# Replacements in a minibinder for a Bacillus DUF3906 protein

The target is a DUF3906 domain-containing protein from Bacillus.

Target sequence: MIHRYEIDFSVMYDGKVTDLQSAIIPANSLEEANKKLQSEVKRRLGKCVVTIDHTSLLVSEDSRYTIG

Starting binder: MSEDEKIIRMFAKQLEKMPPETARRVIESIKELRKEGASADELFALAIALMLSVPEEGNDFEVRMRFPKGLSPSLKALMKRLVRRLSQ

In silico complex, binder last:
């Protein structure tokens, strides 16, 4: 079953750390969502460290609000 | 070297992996942010947000932008416009 997870994370790139960013990831589990986030951020930015602050399950009876 | 050029150089490899038109838009956006007065630290954070906001077909990755603390209203407005342009 696919859920939508909101993940707050920060990025360390070249020794510098960003303020928190937020992403929405469709996944079957929290573990899969975190893994997808890590992979996607690293794919886009290259070598970096992604630190996940927390992950929340988005609860929606009608998911038309944030379909990407 | 200006701060925008330093940021562009920092992400050169990632920019080279993008379609040329997309890379040009990201580079222009970084330069616009600097021209609007973004500090070095602000430009670093905003450039990363731009890179993460590039849309990709078939990819469900959606970034919700969070602004650096104290970012001016004009920079926030500019950044929102720049991210929207990346989606066109």
């Amino acid at each position: 079953m696919i859920h939508r997870y909101e993940i707050d994370f920060s990025v360390m790139y070249d020794g510098k750390v960003t303020d928190l960013q937020s992403a929405i990831i469709p996944a079957n589990s929290l573990e899969e969502a975190n893994k997808k986030l890590q992979s996607e951020v690293k794919r886009r930015l290259g070598k970096c460290v992604v630190t996940i602050d927390h992950t929340s399950l988005l609860v929606s009876e009608d998911s038309r609000y944030t379909i990407g | 070297m200006s701060e925008d050029e330093k940021i562009i150089r920092m992400f050169a490899k990632q920019l080279e992996k993008m379609p040329p038109e997309t890379a040009r838009r990201v580079i222009e956006s970084i330069k616009e942010l600097r021209k609007e007065g973004a500090s070095a630290d602000e430009l670093f954070a905003l450039a990363i947000a731009l890179m993460l906001s590039v849309p990709e077909e078939g990819n469900d990755f959606e970034v919700r932008m969070r602004f650096p603390k104290g970012l001016s209203p004009s920079l926030k407005a500019l950044m929102k416009r720049l991210v929207r342009r990346l989606s066109q």

Every complex described here is a computed model, and every binding outcome is a prediction, not a measurement.

## Helix 3 and the loop that follows it

The first variant is A45T+N59S. Binder A45, in helix 3, only grazes target T18 and Q21, while binder N59, in the loop, hydrogen-bonds to target E40. Set against the starting design, this variant is a stronger predicted binder, and both replacements carry forward. S59 keeps the bond to E40. T45 rests against target T18, hydrogen-bonds to the backbone of D19 and bonds to Q21 through its own backbone. Threonine's methyl and hydroxyl plausibly suit this spot, though the variant does not separate the two replacements.

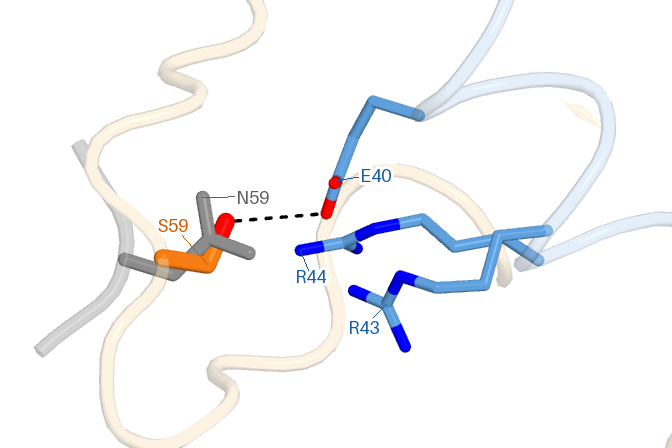
N59S beside target E40, R43 and R44, with the old side chain gray, the new one orange and target residues blue. Here and below, any dashes link polar atoms that lie close in one sampled model; a bond that most other predictions lack is treated as absent in the text.

F44E replaces a helix 3 ring that lies across target Y13, K16, V17 and T18. The variant loses much of its predicted affinity and is dropped. E44 forms a salt bridge with target K16 but leaves the other neighbors, and binder T45 loses its hydrogen bonds. An ion pair seems a poor substitute for broad packing against this target loop.

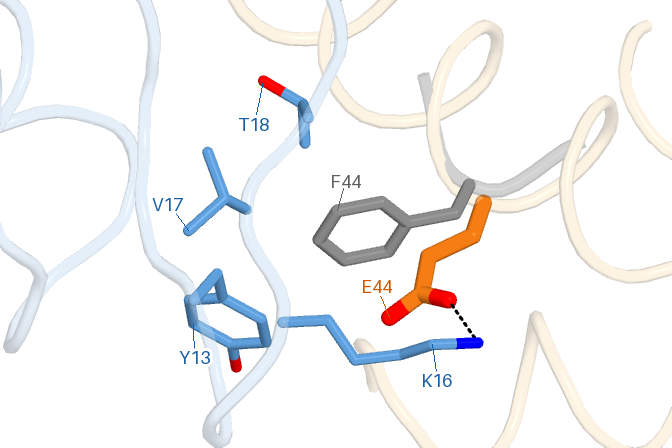
F44E with target Y13, K16, V17 and T18.

F44L exchanges the same ring for an aliphatic side chain. After this replacement, the modelled binder holds the target more loosely than the best design so far does. L44 reaches only target K16, and binder Q14 and T45 both lose hydrogen bonding. Hydrophobicity alone appears insufficient without the ring's reach and flat face.

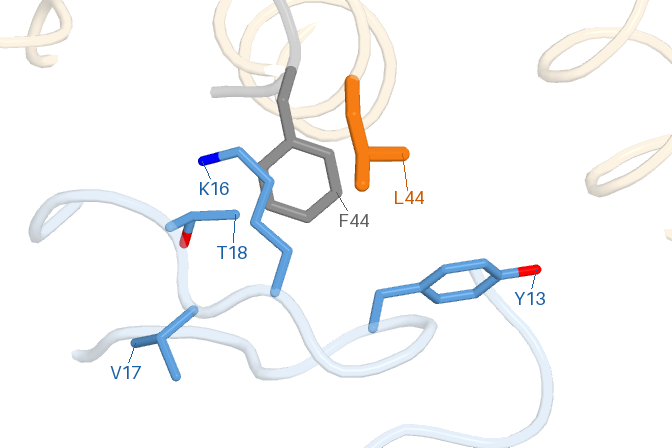
F44L beside target Y13, K16, V17 and T18.

M51Q alters a helix 3 methionine that leans on target L45. With it applied, predicted binding is sharply reduced. Q51 still meets L45 and adds hydrogen bonds with target R44, but binder M10 and F11, in helix 1, lose their hold on target Y13. Methionine may help seat helix 1 in a way that a polar amide cannot.

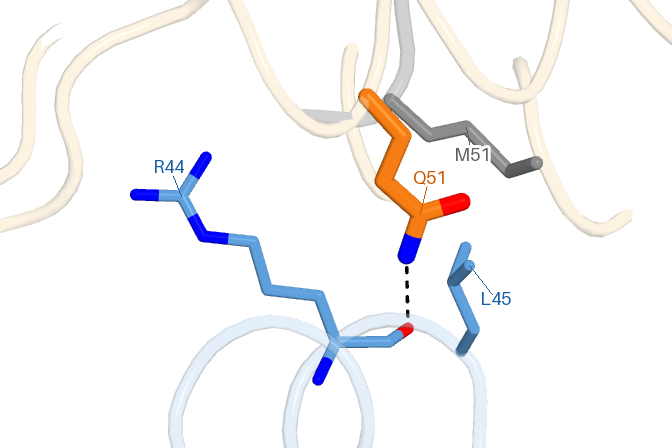
M51Q with target R44 and L45.

T45R+M51Y replaces both the threonine at target T18, D19 and Q21 and the methionine at target L45. The pair is predicted to be highly detrimental to binding. R45 trades the threonine's hydrogen bonds for a salt bridge with target D19, while Y51 contacts target R44 and L45. Binder D41 loses a salt bridge with target K16. The bulkier side chains may unseat helix 3, but neither can be blamed alone.

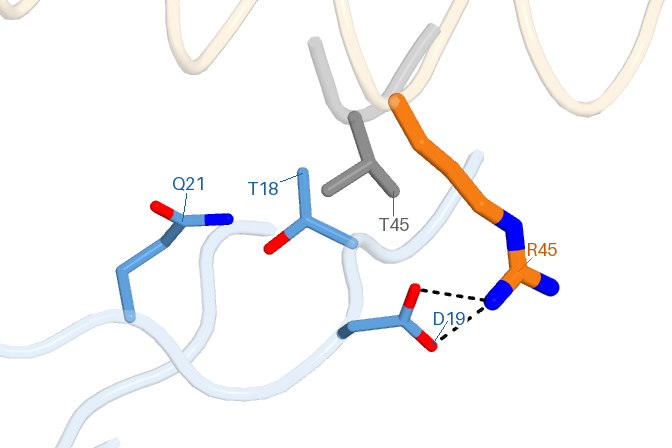
T45R near target T18, D19 and Q21.

## Along the target strand from Q21 to P26

V63P changes a binder loop residue that only brushes target S22 and A23. Set against the best design so far, the variant is a stronger binder in the model, so P63 joins T45 and S59. Proline makes equally little contact, though neighboring binder R64 now lies against target A23. Since binder residues 62 and 64 pair with the target strand through their backbones, proline may help hold this stretch in a suitable shape.

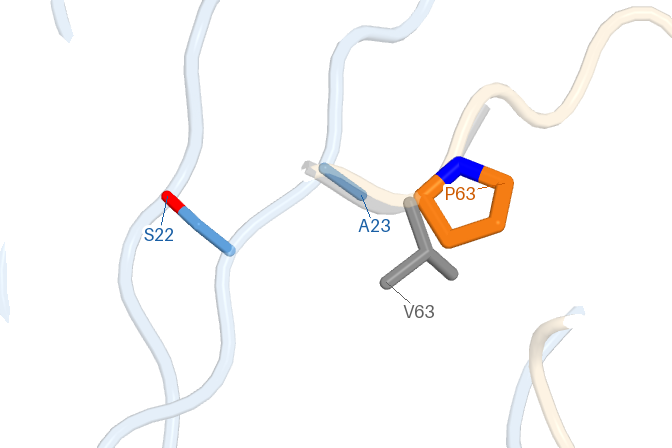
V63P alongside target S22 and A23.

A49G removes a helix 3 methyl group that scarcely reaches target Q21. The variant loses predicted affinity, and A49 stays. G49 is just as peripheral, while binder T45 slips off target T18. Glycine's low helix propensity is a likelier cause than any direct contact.

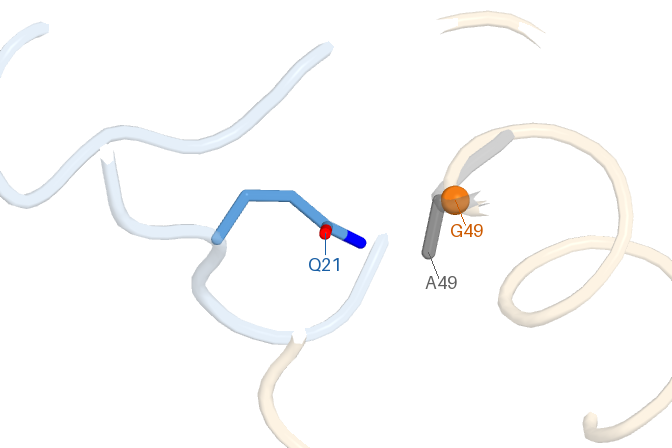
A49G next to target Q21.

## Facing the target's Y13 loop and helix

F44D puts a short acid in place of the binder ring spanning target Y13 and K16 through T18. Afterward, the binder is expected to hold the target far more loosely than the best design so far does. D44 makes only a salt bridge with K16, and binder T45 loses its contacts with target T18 and the D19 backbone. As with glutamate, charge apparently cannot make up for the missing ring.

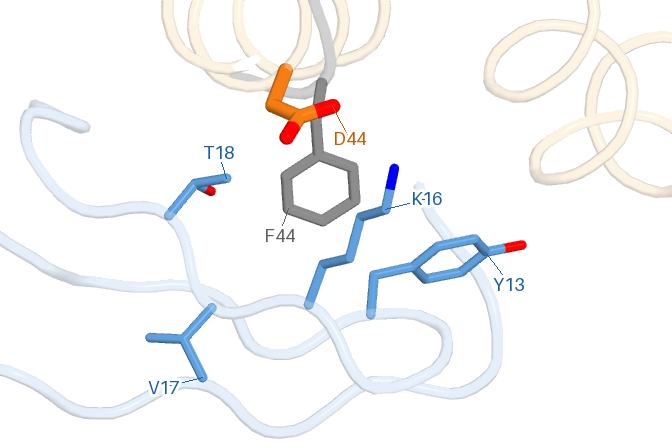
F44D with target Y13, K16, V17 and T18.

L52Y+E56Q changes two binder positions facing the target helix. L52, in helix 3, nestles among target F9, V41, R44 and L45; E56, in the loop, pairs with target R43 and touches R44, close to the like-charged E40. With both replacements applied, computed binding is reduced. Y52 keeps most of the leucine's neighbors and hydrogen-bonds to target Q21, Q56 gives up the salt bridge, and binder T45 and I48 leave target T18. Crowding by tyrosine, the lost ion pair or both could be responsible.

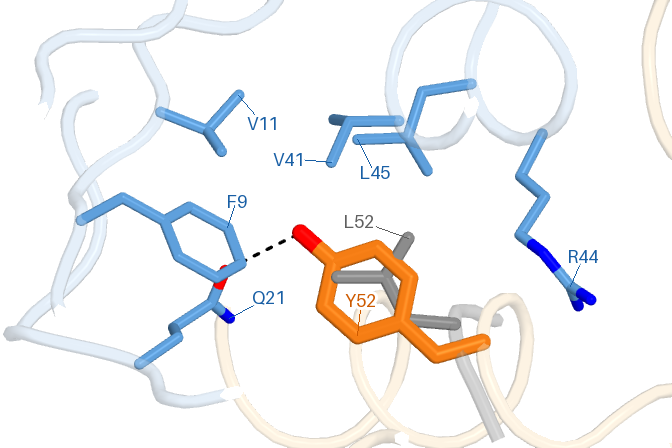
L52Y among target F9, V11, Q21, V41, R44 and L45.

Q14Y replaces a helix 1 glutamine that hydrogen-bonds to target Y13 and the backbone of L45. It is predicted to be strongly detrimental to binding. Y14 lies against target R44 and L45 but makes neither bond. The amide probably matters because it bridges the target's loop and the end of its helix.

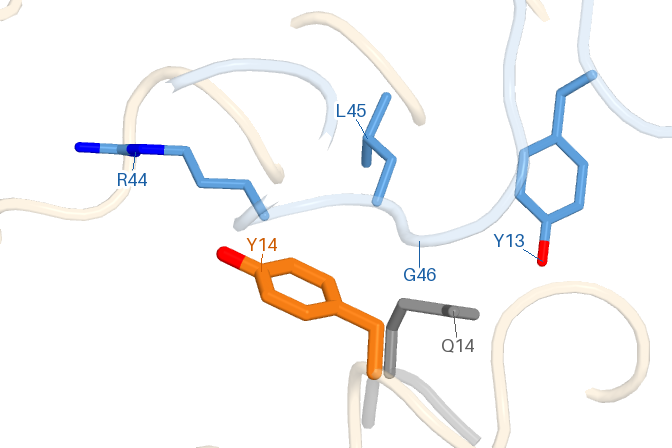
Q14Y near target Y13, R44, L45 and G46.

## Loop side chains over the target's strands

R64L changes a binder loop arginine that lies along target S22, A23 and I24, near the like-charged R4. Set against the best design so far, the variant is an equivalent binder by prediction and is not kept. L64 retains the backbone pairing with target S22 and the contact with I24, suggesting that the backbone matters more here than the charge.

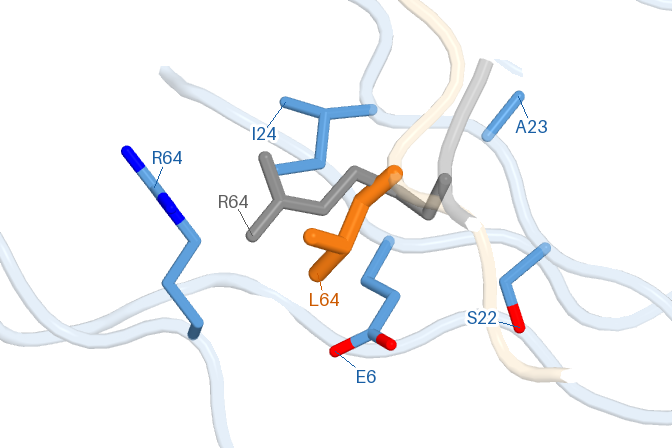
R64L with target E6, S22, A23 and I24.

A49N+R66S replaces the binder alanine skimming target Q21 and a loop arginine that pairs with target D8 and touches L20 and S22. The variant loses affinity in the model. N49 remains marginal, S66 meets only target Q21, and binder T45 loses its bond to target D19. The missing salt bridge is a plausible cause, although asparagine may also disturb helix 3.

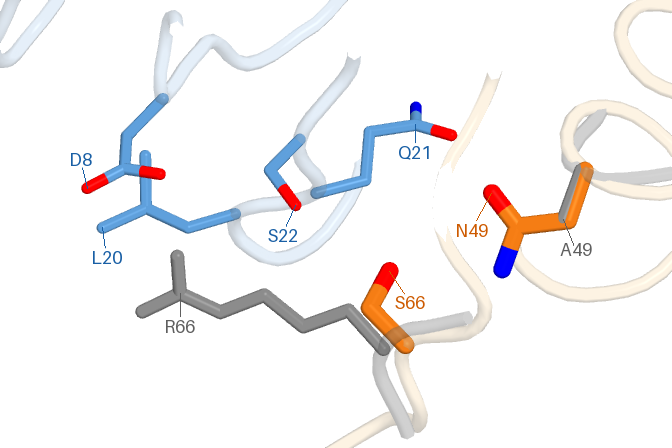
A49N+R66S with target D8, L20, Q21 and S22.

E62Y alters a binder loop glutamate that forms a salt bridge with target R4 and pairs backbones with I24. After the replacement, the modelled binder holds on about as tightly as the best design so far, and E62 stays. Y62 keeps the pairing and extends to target P26, so added packing may offset the lost ion pair.

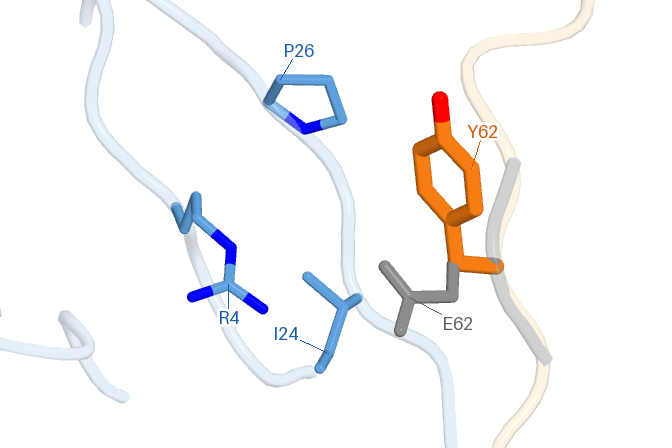
E62Y beside target R4, I24 and P26.

D60I+E62F replaces that same glutamate along with binder D60, which touches target P26 and pairs with K36. With both applied, predicted binding is maintained, and neither is adopted. I60 contacts target P26 and K36, while F62 covers I24 and P26 with its backbone pairing intact. This patch seems to accept nonpolar contact about as readily as complementary charge.

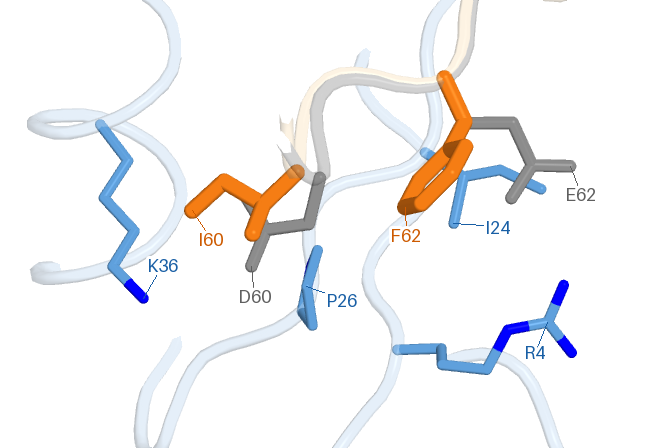
D60I+E62F with target R4, I24, P26 and K36.

## The binder helices at target F9, Y13 and T18

F11V+L52I changes the helix 1 ring resting on target Y13 and the helix 3 leucine among target F9, V41, R44 and L45. Together they are predicted to be very detrimental to binding. V11 has no lasting target contact, and I52 no longer fits against V41 or R44, though its backbone still bonds to R44. Lost packing at either site could explain the result.

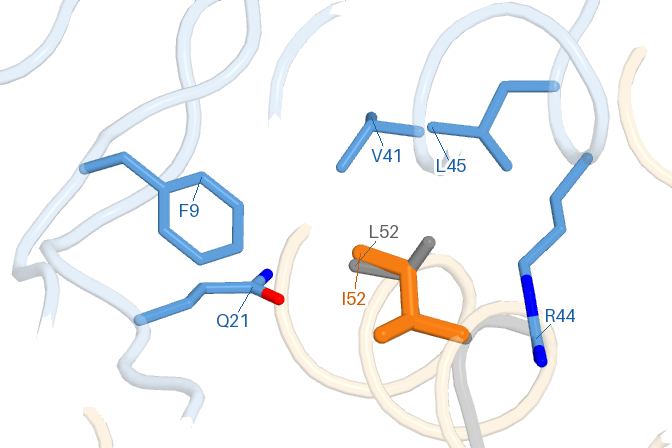
L52I among target F9, Q21, V41, R44 and L45.

F44E recurs, now in the binder carrying P63, again replacing the ring over target Y13 and K16 through T18. Against the best design so far, it is a much weaker predicted binder. E44 has only a salt bridge with K16, and binder T45 loses target T18 and its bond to D19. Every replacement tried at binder position 44 breaks that bond, so the ring may also position its neighbor.

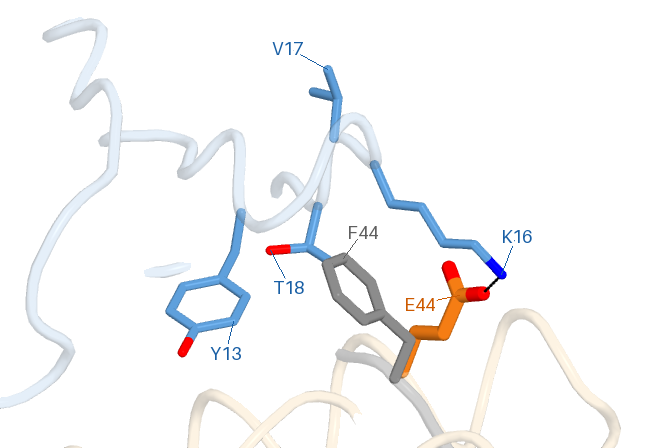
F44E beside target Y13, K16, V17 and T18.

I48V shortens a helix 3 side chain that sits against target T18. The variant gains predicted affinity and becomes the best design so far. V48 keeps the T18 contact, and binder M10 now reaches target K16. The smaller residue may let the helices settle more comfortably, but the contacts change too little to explain the gain.

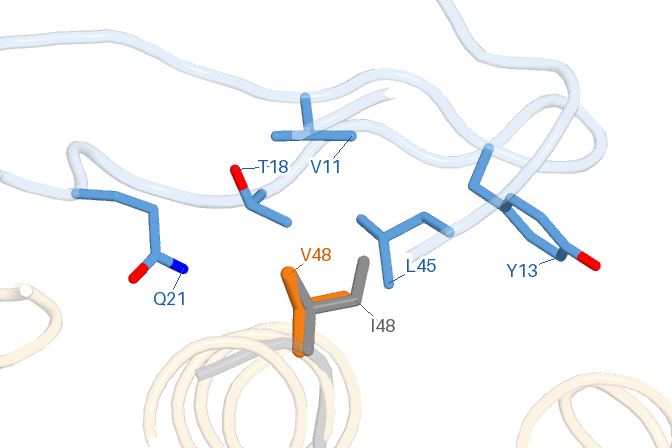
I48V with target V11, Y13, T18, Q21 and L45.

T45A restores the starting alanine where the binder's threonine touches target T18 and hydrogen-bonds with D19 and Q21. After this replacement, the binder is predicted to hold the target far more loosely than the best design so far does. A45 keeps only its backbone bond to Q21. This isolates the value of threonine in the current design, which probably comes from its packing and its hydroxyl's bond to the target backbone.

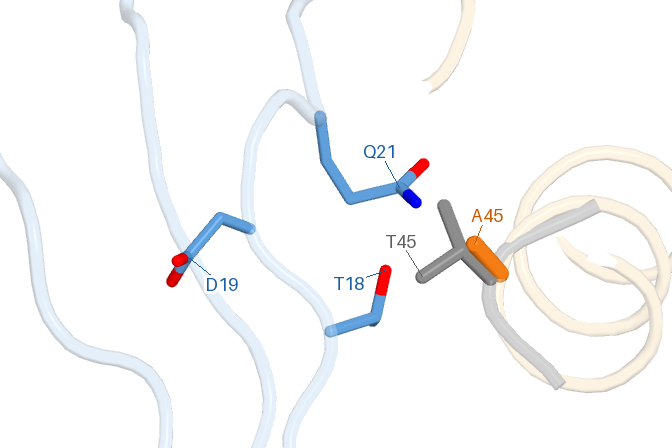
T45A near target T18, D19 and Q21.

## The whole interface

The best design overall is A45T+I48V+N59S+V63P. It is predicted to bind far better than the starting design, and its interface is modelled with confidence.

Final binder: MSEDEKIIRMFAKQLEKMPPETARRVIESIKELRKEGASADELFTLAVALMLSVPEEGSDFEPRMRFPKGLSPSLKALMKRLVRRLSQ

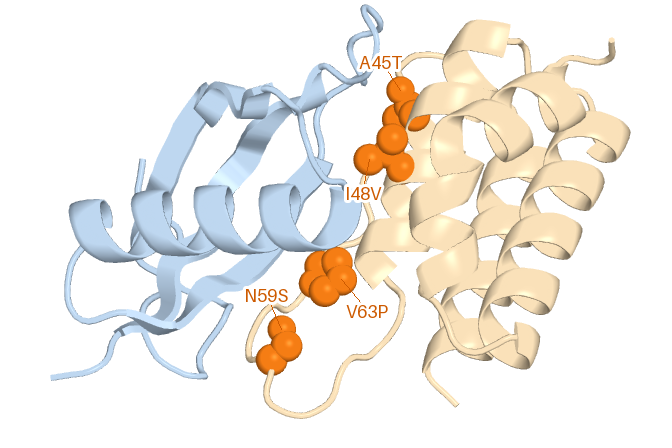
The final complex, with the target pale blue, the binder pale orange and the side chains that differ from the start as orange spheres.

The predictions favor a closely fitted helix 3 against the target loop from Y13 to D19. That means phenylalanine at binder position 44, threonine at 45 to bond with the target backbone, compact valine at 48 and alanine over glycine at 49. Toward the target helix, they favor the bridging amide of binder Q14 and the flexible, nonpolar M51. Binder F11, L52, E56 and R66 also look worth keeping, although each is changed only as part of a pair. The separate contribution of S59 is likewise unknown.

Along the target strand, the models favor backbone pairing through binder positions 62 and 64, with proline between them. The side chains at 60, 62 and 64 tolerate the nonpolar or aromatic alternatives tried, without predicted gain.

The predictions argue against acids or leucine at binder position 44, alanine at 45, glutamine at 51 and tyrosine at 14. Around the binder's helices, a new salt bridge or hydrogen bond repeatedly fails to compensate when existing packing and bonds to the target backbone are lost.